# Refining an antibody against a DUF6795 domain protein

The antibody covers a patch of loops and adjoining strands on a DUF6795 domain-containing protein from Stappiaceae. The surface is largely polar, with threonines, asparagines and glutamates beside a few hydrophobic side chains. All structures and effects on binding here are computed predictions, not measurements.

Target: MAAVISVVLGTNAMALFGTNVIFSEVSGTVIKNGQPVEGAKVLQITLWSKPGEVPEKAVLTDKNGQFSFPEISRPAGFSNFLPGEITIVQKINIEFDGKEYRGWLNTKTNYEREGERNRPLRFICDLDHTPSNTGDDFGVCRLA

Starting antibody Fv: VH: QVQLQESGPGLVKPSETLSLTCTVSGFSINNVPLHWVRQAPGKGLEWLGVIVNDEFKDYNTPFTSRLTISVDTSKNQFSLKLSSVTAADTAVYYCARLANQDSSHWGQGTLVTVSS VL: EIVLTQSPDFQSVTPKEKVTITCRASQSVSSYLHWYQQKPDQSPKLLIKHASTLLSGIPSRFSGSGSGTDFTLTINSLEAEDAATYYCQQNFNFPFTFGQGTKLEIK

Co-folded model of the target and the binder:
């Protein structure tokens, strides 16, 4: 009771009583040669500064090359108010035909829904794209 | 004792590459967003870019073709290279750990002058 | 890119007066807005994090308020040592951005 009351008076009180979004909802389409890719394995990898909480997830693309991952969220805790950096390394990787592709790499520094890019995470992942590894072009997926 | 310290040449010729190193002590740079910020004389602060683990990199739009940020985890250092410099790149350059939940730490800044 | 616009650009102020500096974001940054103080020839110093949380060691005459797009830094009863340039900064989304700065001078 007393700890909850103290936390409510802080500037981050809503975050401590609400939900921390660790990885916003993801949807996307995998293409190759301009055509959807069925059966590609899409991996969602989350490295959160708090240990052991987020297992890797994988799905296969459907007939239309589509994949999705639900939002990953956790109850806000007392530790949100304590000193510490919010750092969530977020990865979308793709495996197809014996090859591995970096899809998307991000570092989320907030717990807000859609706070990665202030927009829905809807990807077009073109397996023929060769990233330049300059600017923000580090993988085969781009926000649509 | 957290400390960030910039080092590198203070004078760079036009068209050449500006190269700076930030040496970090007091924390490991692993999984920590690390930033470069600059300030032209008499002007405001300009964010240049960020790096995490020599993997995630994001550069301010005007610099995407000229800027490279990299990490040497064995030395707990990260670096800046800005190619094809002009007089407009004359500024004090800061390395920093910017505020998110805790506090921020900035280096002292180093003036780099671009001059013939 | 989230543009932060500060007001005013410059203000000459008598000691003990109240000073208000505003920062407006081009889109919501929730509470992920911070205030820095920079004195001549020094690195920026964080005063206020997350719109309203005063950092340890910062005088209580400084306060911050706002959320979303409209933010205010207030100095109640200005001291001579508060002569500096003040910047807002958002870390909601990359690229991180700073306001253009507000320079305060003492009359």
């Amino acid at each position: 009771m007393a700890a909850v009351i103290s936390v409510v008076l802080g500037t981050n009180a809503m975050a401590l009583f609400g939900t921390n979004v660790i990885f916003s909802e993801v949807s996307g389409t995998v293409i190759k040669n301009g055509q959807p890719v069925e059966g590609a394995k899409v991996l969602q990898i989350t490295l959160w500064s708090k240990p052991g909480e987020v297992p890797e997830k994988a799905v296969l693309t459907d007939k239309n090359g589509q994949f999705s991952f639900p939002e990953i969220s956790r109850p806000a805790g007392f530790s949100n108010f304590l000193p510490g950096e919010i750092t969530i390394v977020q990865k979308i990787n793709i495996e197809f035909d014996g090859k591995e592709y970096r899809g998307w790499l991000n570092t989320k520094t907030n717990y807000e829904r859609e706070g990665e890019r202030n927009r829905p995470l809807r990807f077009i992942c073109d397996l023929d794209h060769t990233p330049s590894n300059t600017g923000d072009d580090f993988g085969v997926c781009r926000l649509a | 004792q957290v400390q960030l310290q910039e080092s590198g040449p203070g004078l760079v010729k036009p068209s050449e590459t500006l190269s700076l190193t930030c040496t970090v002590s007091g924390f490991s740079i692993n999984n920590v967003p690390l930033h470069w910020v600059r300030q032209a004389p008499g002007k405001g602060l300009e964010w240049l870019g960020v790096i995490v683990n020599d993997e995630f990199k994001d550069y301010n739009t005007p610099f995407t073709s000229r800027l490279t940020i990299s990490v040497d985890t064995s030395k707990n250092q990260f670096s800046l290279k800005l190619s094809s410099v002009t007089a407009a790149d004359t500024a004090v350059y800061y390395c920093a750990r910017l505020a998110n939940q805790d506090s921020s730490h900035w280096g002292q800044g180093t003036l780099v002058t671009v001059s013939s | 890119e989230i543009v932060l616009t500060q007001s005013p650009d410059f203000q000459s102020v008598t000691p003990k007066e109240k000073v208000t500096i505003t920062c407006r974001a081009s889109q919501s940054v929730s509470s992920y807005l911070h205030w820095y103080q920079q004195k001549p020839d020094q690195s920026p110093k964080l005063l206020i994090k997350h719109a309203s949380t005063l950092l340890s060691g910062i005088p209580s005459r400084f306060s911050g308020s706002g959320s979303g797009t409209d933010f205010t830094l207030t100095i109640n009863s200005l001291e001579a040592e508060d002569a500096a340039t003040y910047y807002c900064q958002q870390n909601f989304n990359f690229p991180f951005t700073f306001g253009q700065g507000t320079k305060l001078e003492i009359k």

Numbering runs sequentially along each chain, without an antibody numbering scheme. Binder residues are labelled heavy or light. Initially, the heavy chain lies over target E85, T87 and L105 through T107, while the light chain meets target T109, N110 and E112. Each mutant is compared with the parent sequence, the best design up to that point.

## Light S30A

Light S30, in CDR-L1, rests against target E112. The S30A variant is predicted to keep about the same affinity. Alanine still touches E112, although the pose shifts and heavy F56 leaves target L105. The hydroxyl appears dispensable, but the parent sequence stands.

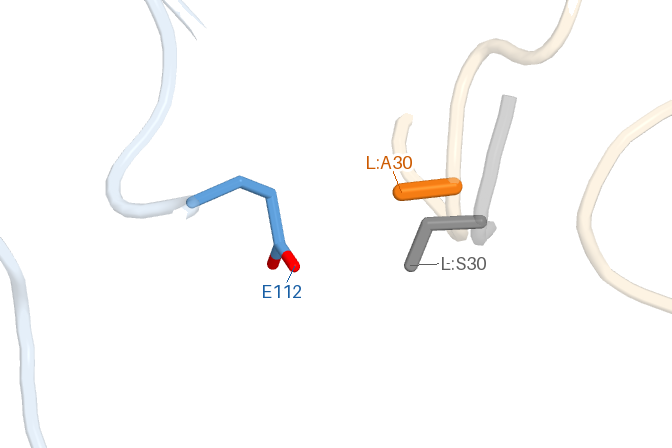
Light S30A beside target E112, with the old side chain gray, the new one orange and the target blue. Throughout, dashed lines are the polar contacts of just the one model drawn; the text counts only contacts that most of the models share.

## Heavy K57P and N100T

Heavy K57 in CDR-H2 touches target F138, and heavy N100 in CDR-H3 touches target E85. Together, the swaps are a predicted improvement on this target, and both are carried forward.

Neither new residue makes a steady contact. The binder shifts, gaining a hydrogen bond from light N93 to target N110. Meanwhile heavy E55 loses its salt bridge to target K91, and heavy F56 leaves target N106 and T107. These contacts do not readily explain the gain, and neither swap can be credited alone.

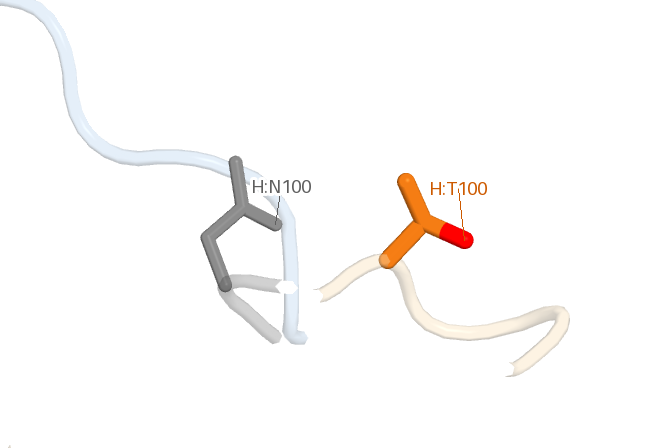
Heavy N100T, with the old binder laid onto the new pose and no target residue near enough to draw.

## Light F92Q

In CDR-L3, light F92 lies against target N110 and E112, while its backbone hydrogen-bonds to target T109 and N110. F92Q is predicted to strongly disfavor binding and is discarded. The mutant cannot be placed reliably on the target. Glutamine offers the same backbone groups, so the missing aromatic ring is the likely cause.

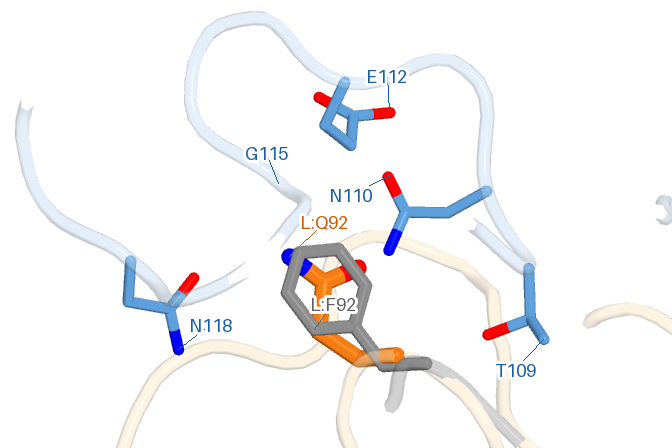
Light F92Q with target T109, N110, E112, G115 and N118.

## Light N91A

Light N91, also in CDR-L3, makes a backbone hydrogen bond to target T109. The computed outcome of N91A is improved engagement, and the swap joins the parent sequence. Alanine only grazes T109, but new hydrogen bonds link light Y32 to target E112 and light K49 to the backbone of target P83. A smaller residue may let its surroundings settle against the target.

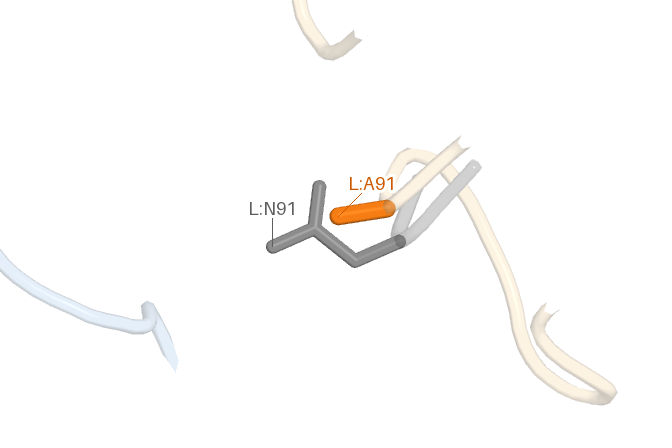
Light N91A, with no target residue near enough to draw.

## Light F92Y

This swap adds a hydroxyl to light F92, which still lies against target N110 and E112. Modelled engagement persists essentially unchanged, so phenylalanine stays. Tyrosine preserves the packing and backbone bonds and adds a hydrogen bond to target N118, while heavy F56 loses target L105. Set beside the glutamine mutant, this suggests that the ring is what matters.

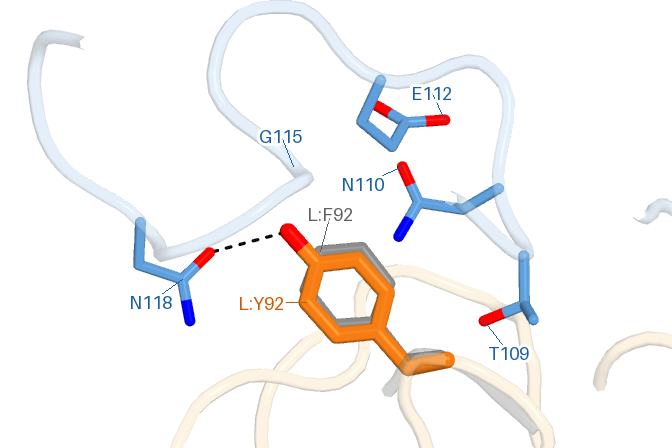
Light F92Y with target T109, N110, E112, G115 and N118.

## Heavy F56M and A99P

Heavy F56 in CDR-H2 contacts target R102 and L105. Heavy A99 in CDR-H3 shares a backbone-to-backbone hydrogen bond with target E85. The double mutant suffers a large loss of predicted affinity and is dropped.

No dependable pose emerges. Proline lacks an amide hydrogen and restricts the backbone, so it could disrupt the pairing with E85, although this mutant does not separate the two swaps.

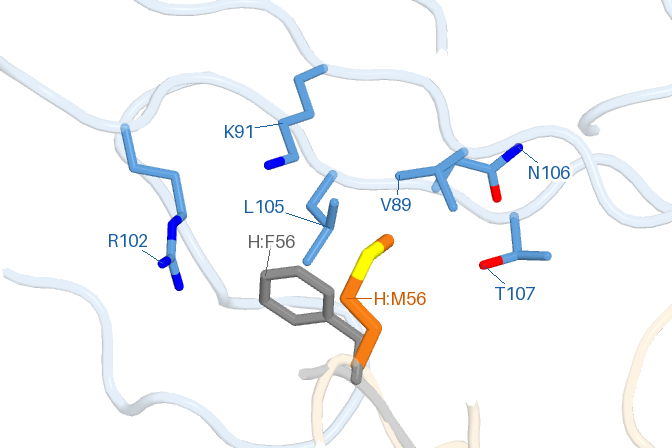
Heavy F56M laid onto the earlier pose, near target V89, R102, L105 and T107.

## Heavy F56N

Here heavy F56 alone changes, trading the ring that touches target R102 and L105 for a small amide. The prediction is a probable wash, and the parent sequence stands. Asparagine hydrogen-bonds to target T107, perhaps offsetting the lost packing. This tolerance points toward proline as the trouble in the previous mutant.

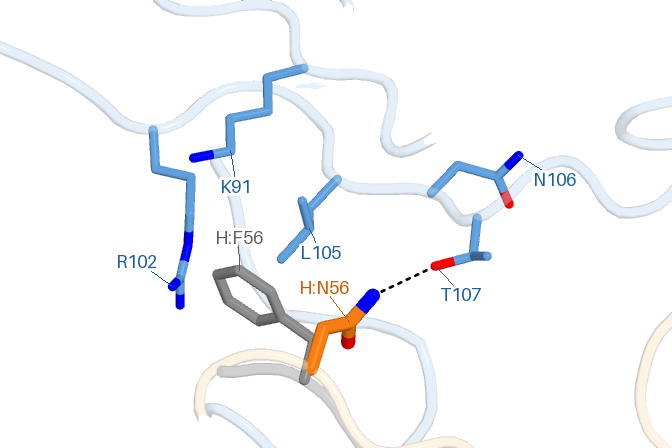
Heavy F56N with target K91, R102, L105, N106 and T107.

## Heavy P33Q

Heavy P33 in CDR-H1 sits against target E85 and T87. P33Q is predicted to favor binding and is carried forward. Glutamine keeps both contacts and adds hydrogen bonds to T87 and the backbone of target I86, though heavy H35 stops packing against E85. The amide probably satisfies polar groups on this target loop that proline can only cover.

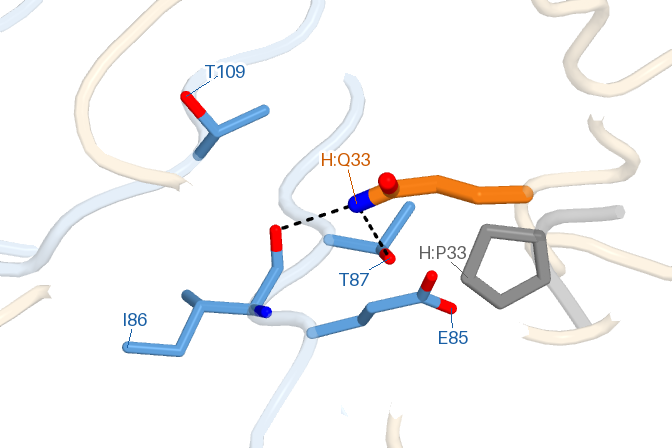
Heavy P33Q with target E85, I86, T87 and T109.

## Heavy N31L

Heavy N31 in CDR-H1 touches target L47. The N31L variant roughly keeps its predicted affinity and is not adopted. Leucine extends the contact to target W48 and S49, but among other rearrangements heavy E55 loses its salt bridge to target K91, which had re-formed in the parent sequence. The gains and losses may cancel.

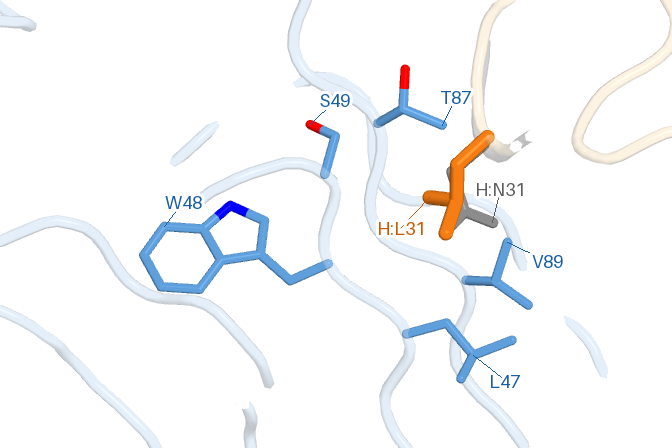
Heavy N31L with target L47, W48, S49, T87 and V89.

## Heavy Q33Y and light Y32T

Heavy Q33 hydrogen-bonds to target I86 and T87. Light Y32, in CDR-L1, nestles against target I86, N110 and E112, bonding to E112 and the backbone of target Y111. The computed outcome of swapping both is a large loss, and the pair is rejected. The mutant has no trustworthy pose, plausibly because hydrogen bonds from both chains are disturbed at once.

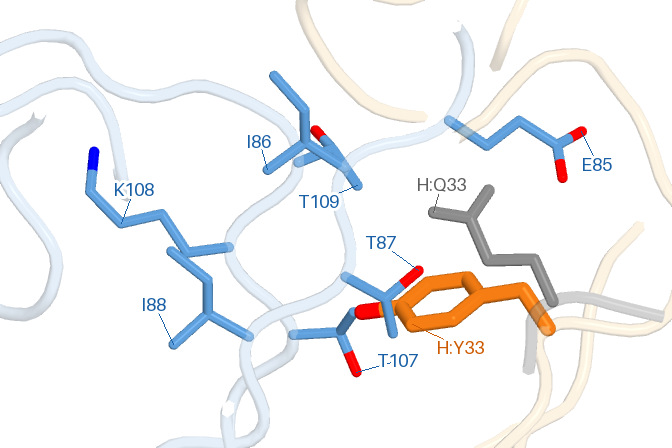
Heavy Q33Y laid onto the earlier pose, near target E85, I86, T87 and T109.

## Light N93V

Light N93 in CDR-L3 hydrogen-bonds to target T109, N110 and the backbone of G115. Predicted engagement by the N93V variant holds about steady, and asparagine stays. Valine merely brushes this loop, while heavy Q33 gains a backbone bond to target E85. The asparagine's bonds may be worth little more than those it would make with water.

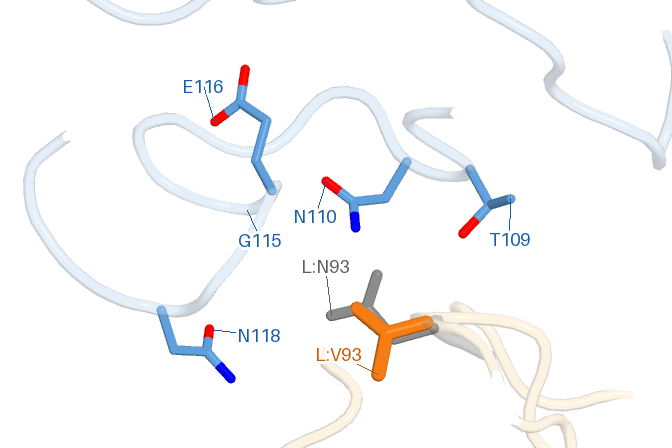
Light N93V with target T109, N110, G115, E116 and N118.

## Light Y32T

Light Y32, which spans target I86 and the N110 to E112 loop, now changes alone. The Y32T variant loses predicted affinity and is set aside. Threonine makes no lasting contact, probably because it is too short, and new heavy-chain contacts do not compensate. The loss is smaller than in the double mutant, suggesting that heavy Q33Y also did harm there.

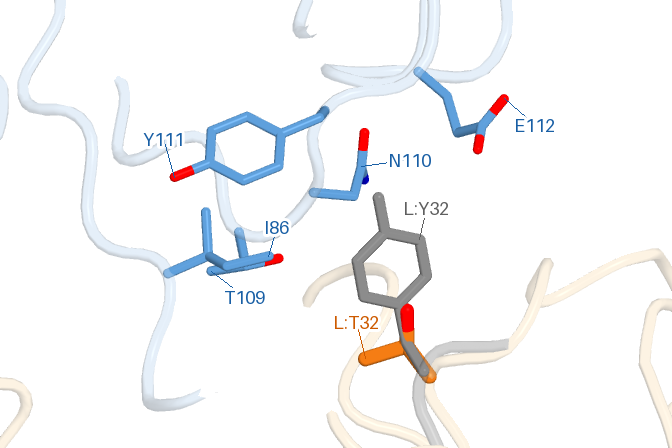
Light Y32T with target I86, T109, N110, Y111 and E112.

## Heavy Q33P and Q101I

Heavy Q33, bonded to target I86 and T87, returns to proline. Heavy Q101 in CDR-H3, which touches target F81, becomes isoleucine. The prediction is a severe impairment, so the parent sequence stands.

Proline retains the packing against target E85 and T87 but loses both hydrogen bonds, and isoleucine moves to target L82 and P83. The reversal likely accounts for some of the loss, while isoleucine's share is unknown.

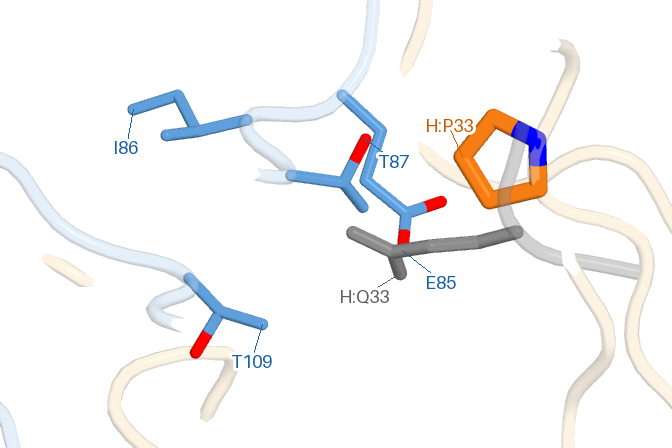
Heavy Q33P with target E85, I86, T87 and T109.

## Heavy R97L and light K49R

Heavy R97 in CDR-H3, initially salt-bridged to target E85, now only skims it. Light K49, a framework residue, hydrogen-bonds to the backbone of target L82. Together, the swaps are predicted to disfavor binding, and neither is kept.

Leucine likewise skims E85, while the new arginine loses the L82 bond and scarcely reaches target G84. Despite new heavy-chain contacts nearby, the lost bond or the removal of positive charge near E85 may be costly.

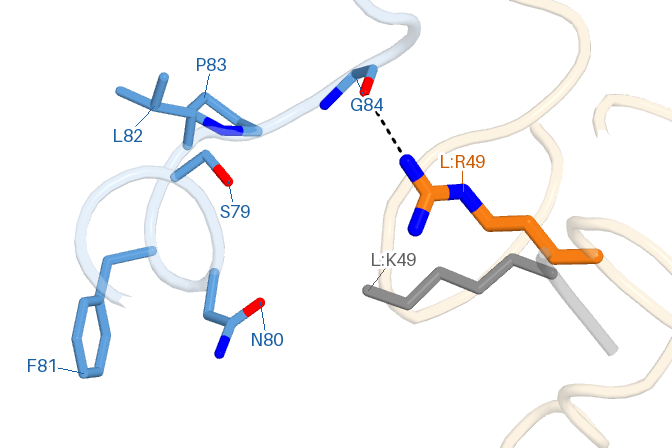
Light K49R with target S79 through G84.

## Heavy F56L

Heavy F56 now rests on target V89 and L105. Engagement by the F56L variant is expected to remain about the same, so phenylalanine stays. Leucine contacts target L105 and N106. As with asparagine, this strand surface seems not to require a ring.

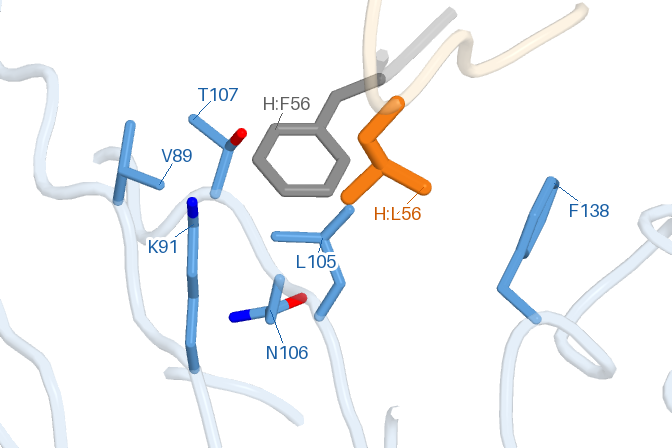
Heavy F56L with target V89, K91, L105, N106, T107 and F138.

## The resulting design

The best design carries heavy P33Q, K57P and N100T with light N91A. It is predicted to bind far better than the starting antibody, with a confidently modelled interface.

Final sequence: VH: QVQLQESGPGLVKPSETLSLTCTVSGFSINNVQLHWVRQAPGKGLEWLGVIVNDEFPDYNTPFTSRLTISVDTSKNQFSLKLSSVTAADTAVYYCARLATQDSSHWGQGTLVTVSS VL: EIVLTQSPDFQSVTPKEKVTITCRASQSVSSYLHWYQQKPDQSPKLLIKHASTLLSGIPSRFSGSGSGTDFTLTINSLEAEDAATYYCQQAFNFPFTFGQGTKLEIK

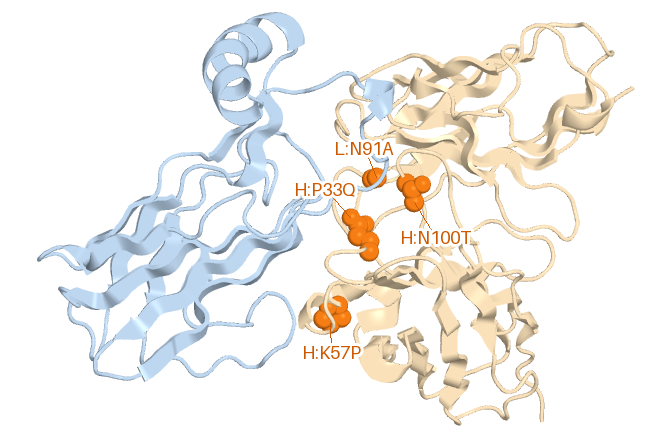
The final complex, with the target pale blue, the binder pale orange and the side chains that differ from the start as orange spheres.

## What this target wants

The predictions favor a binder that grips two target loops, L82 to T87 and T109 to E112, often through their backbones. On the first, they favor a hydrogen-bonding glutamine at heavy 33, alongside backbone bonds from heavy L98 and A99 to target E85. On the second, they favor tyrosine at light 32 and an aromatic ring at light 92, with a small alanine at light 91. Heavy P57 and T100 are favored as a pair.

Light 30, light 93, heavy 31 and heavy 56 tolerate the single swaps tried, and extra contacts alone bring no assured gain. The predictions argue against shortening light Y32, removing the ring at light 92 or giving up heavy Q33. On the weaker evidence of paired swaps, they also discourage proline at heavy 99 and replacing heavy R97 together with light K49.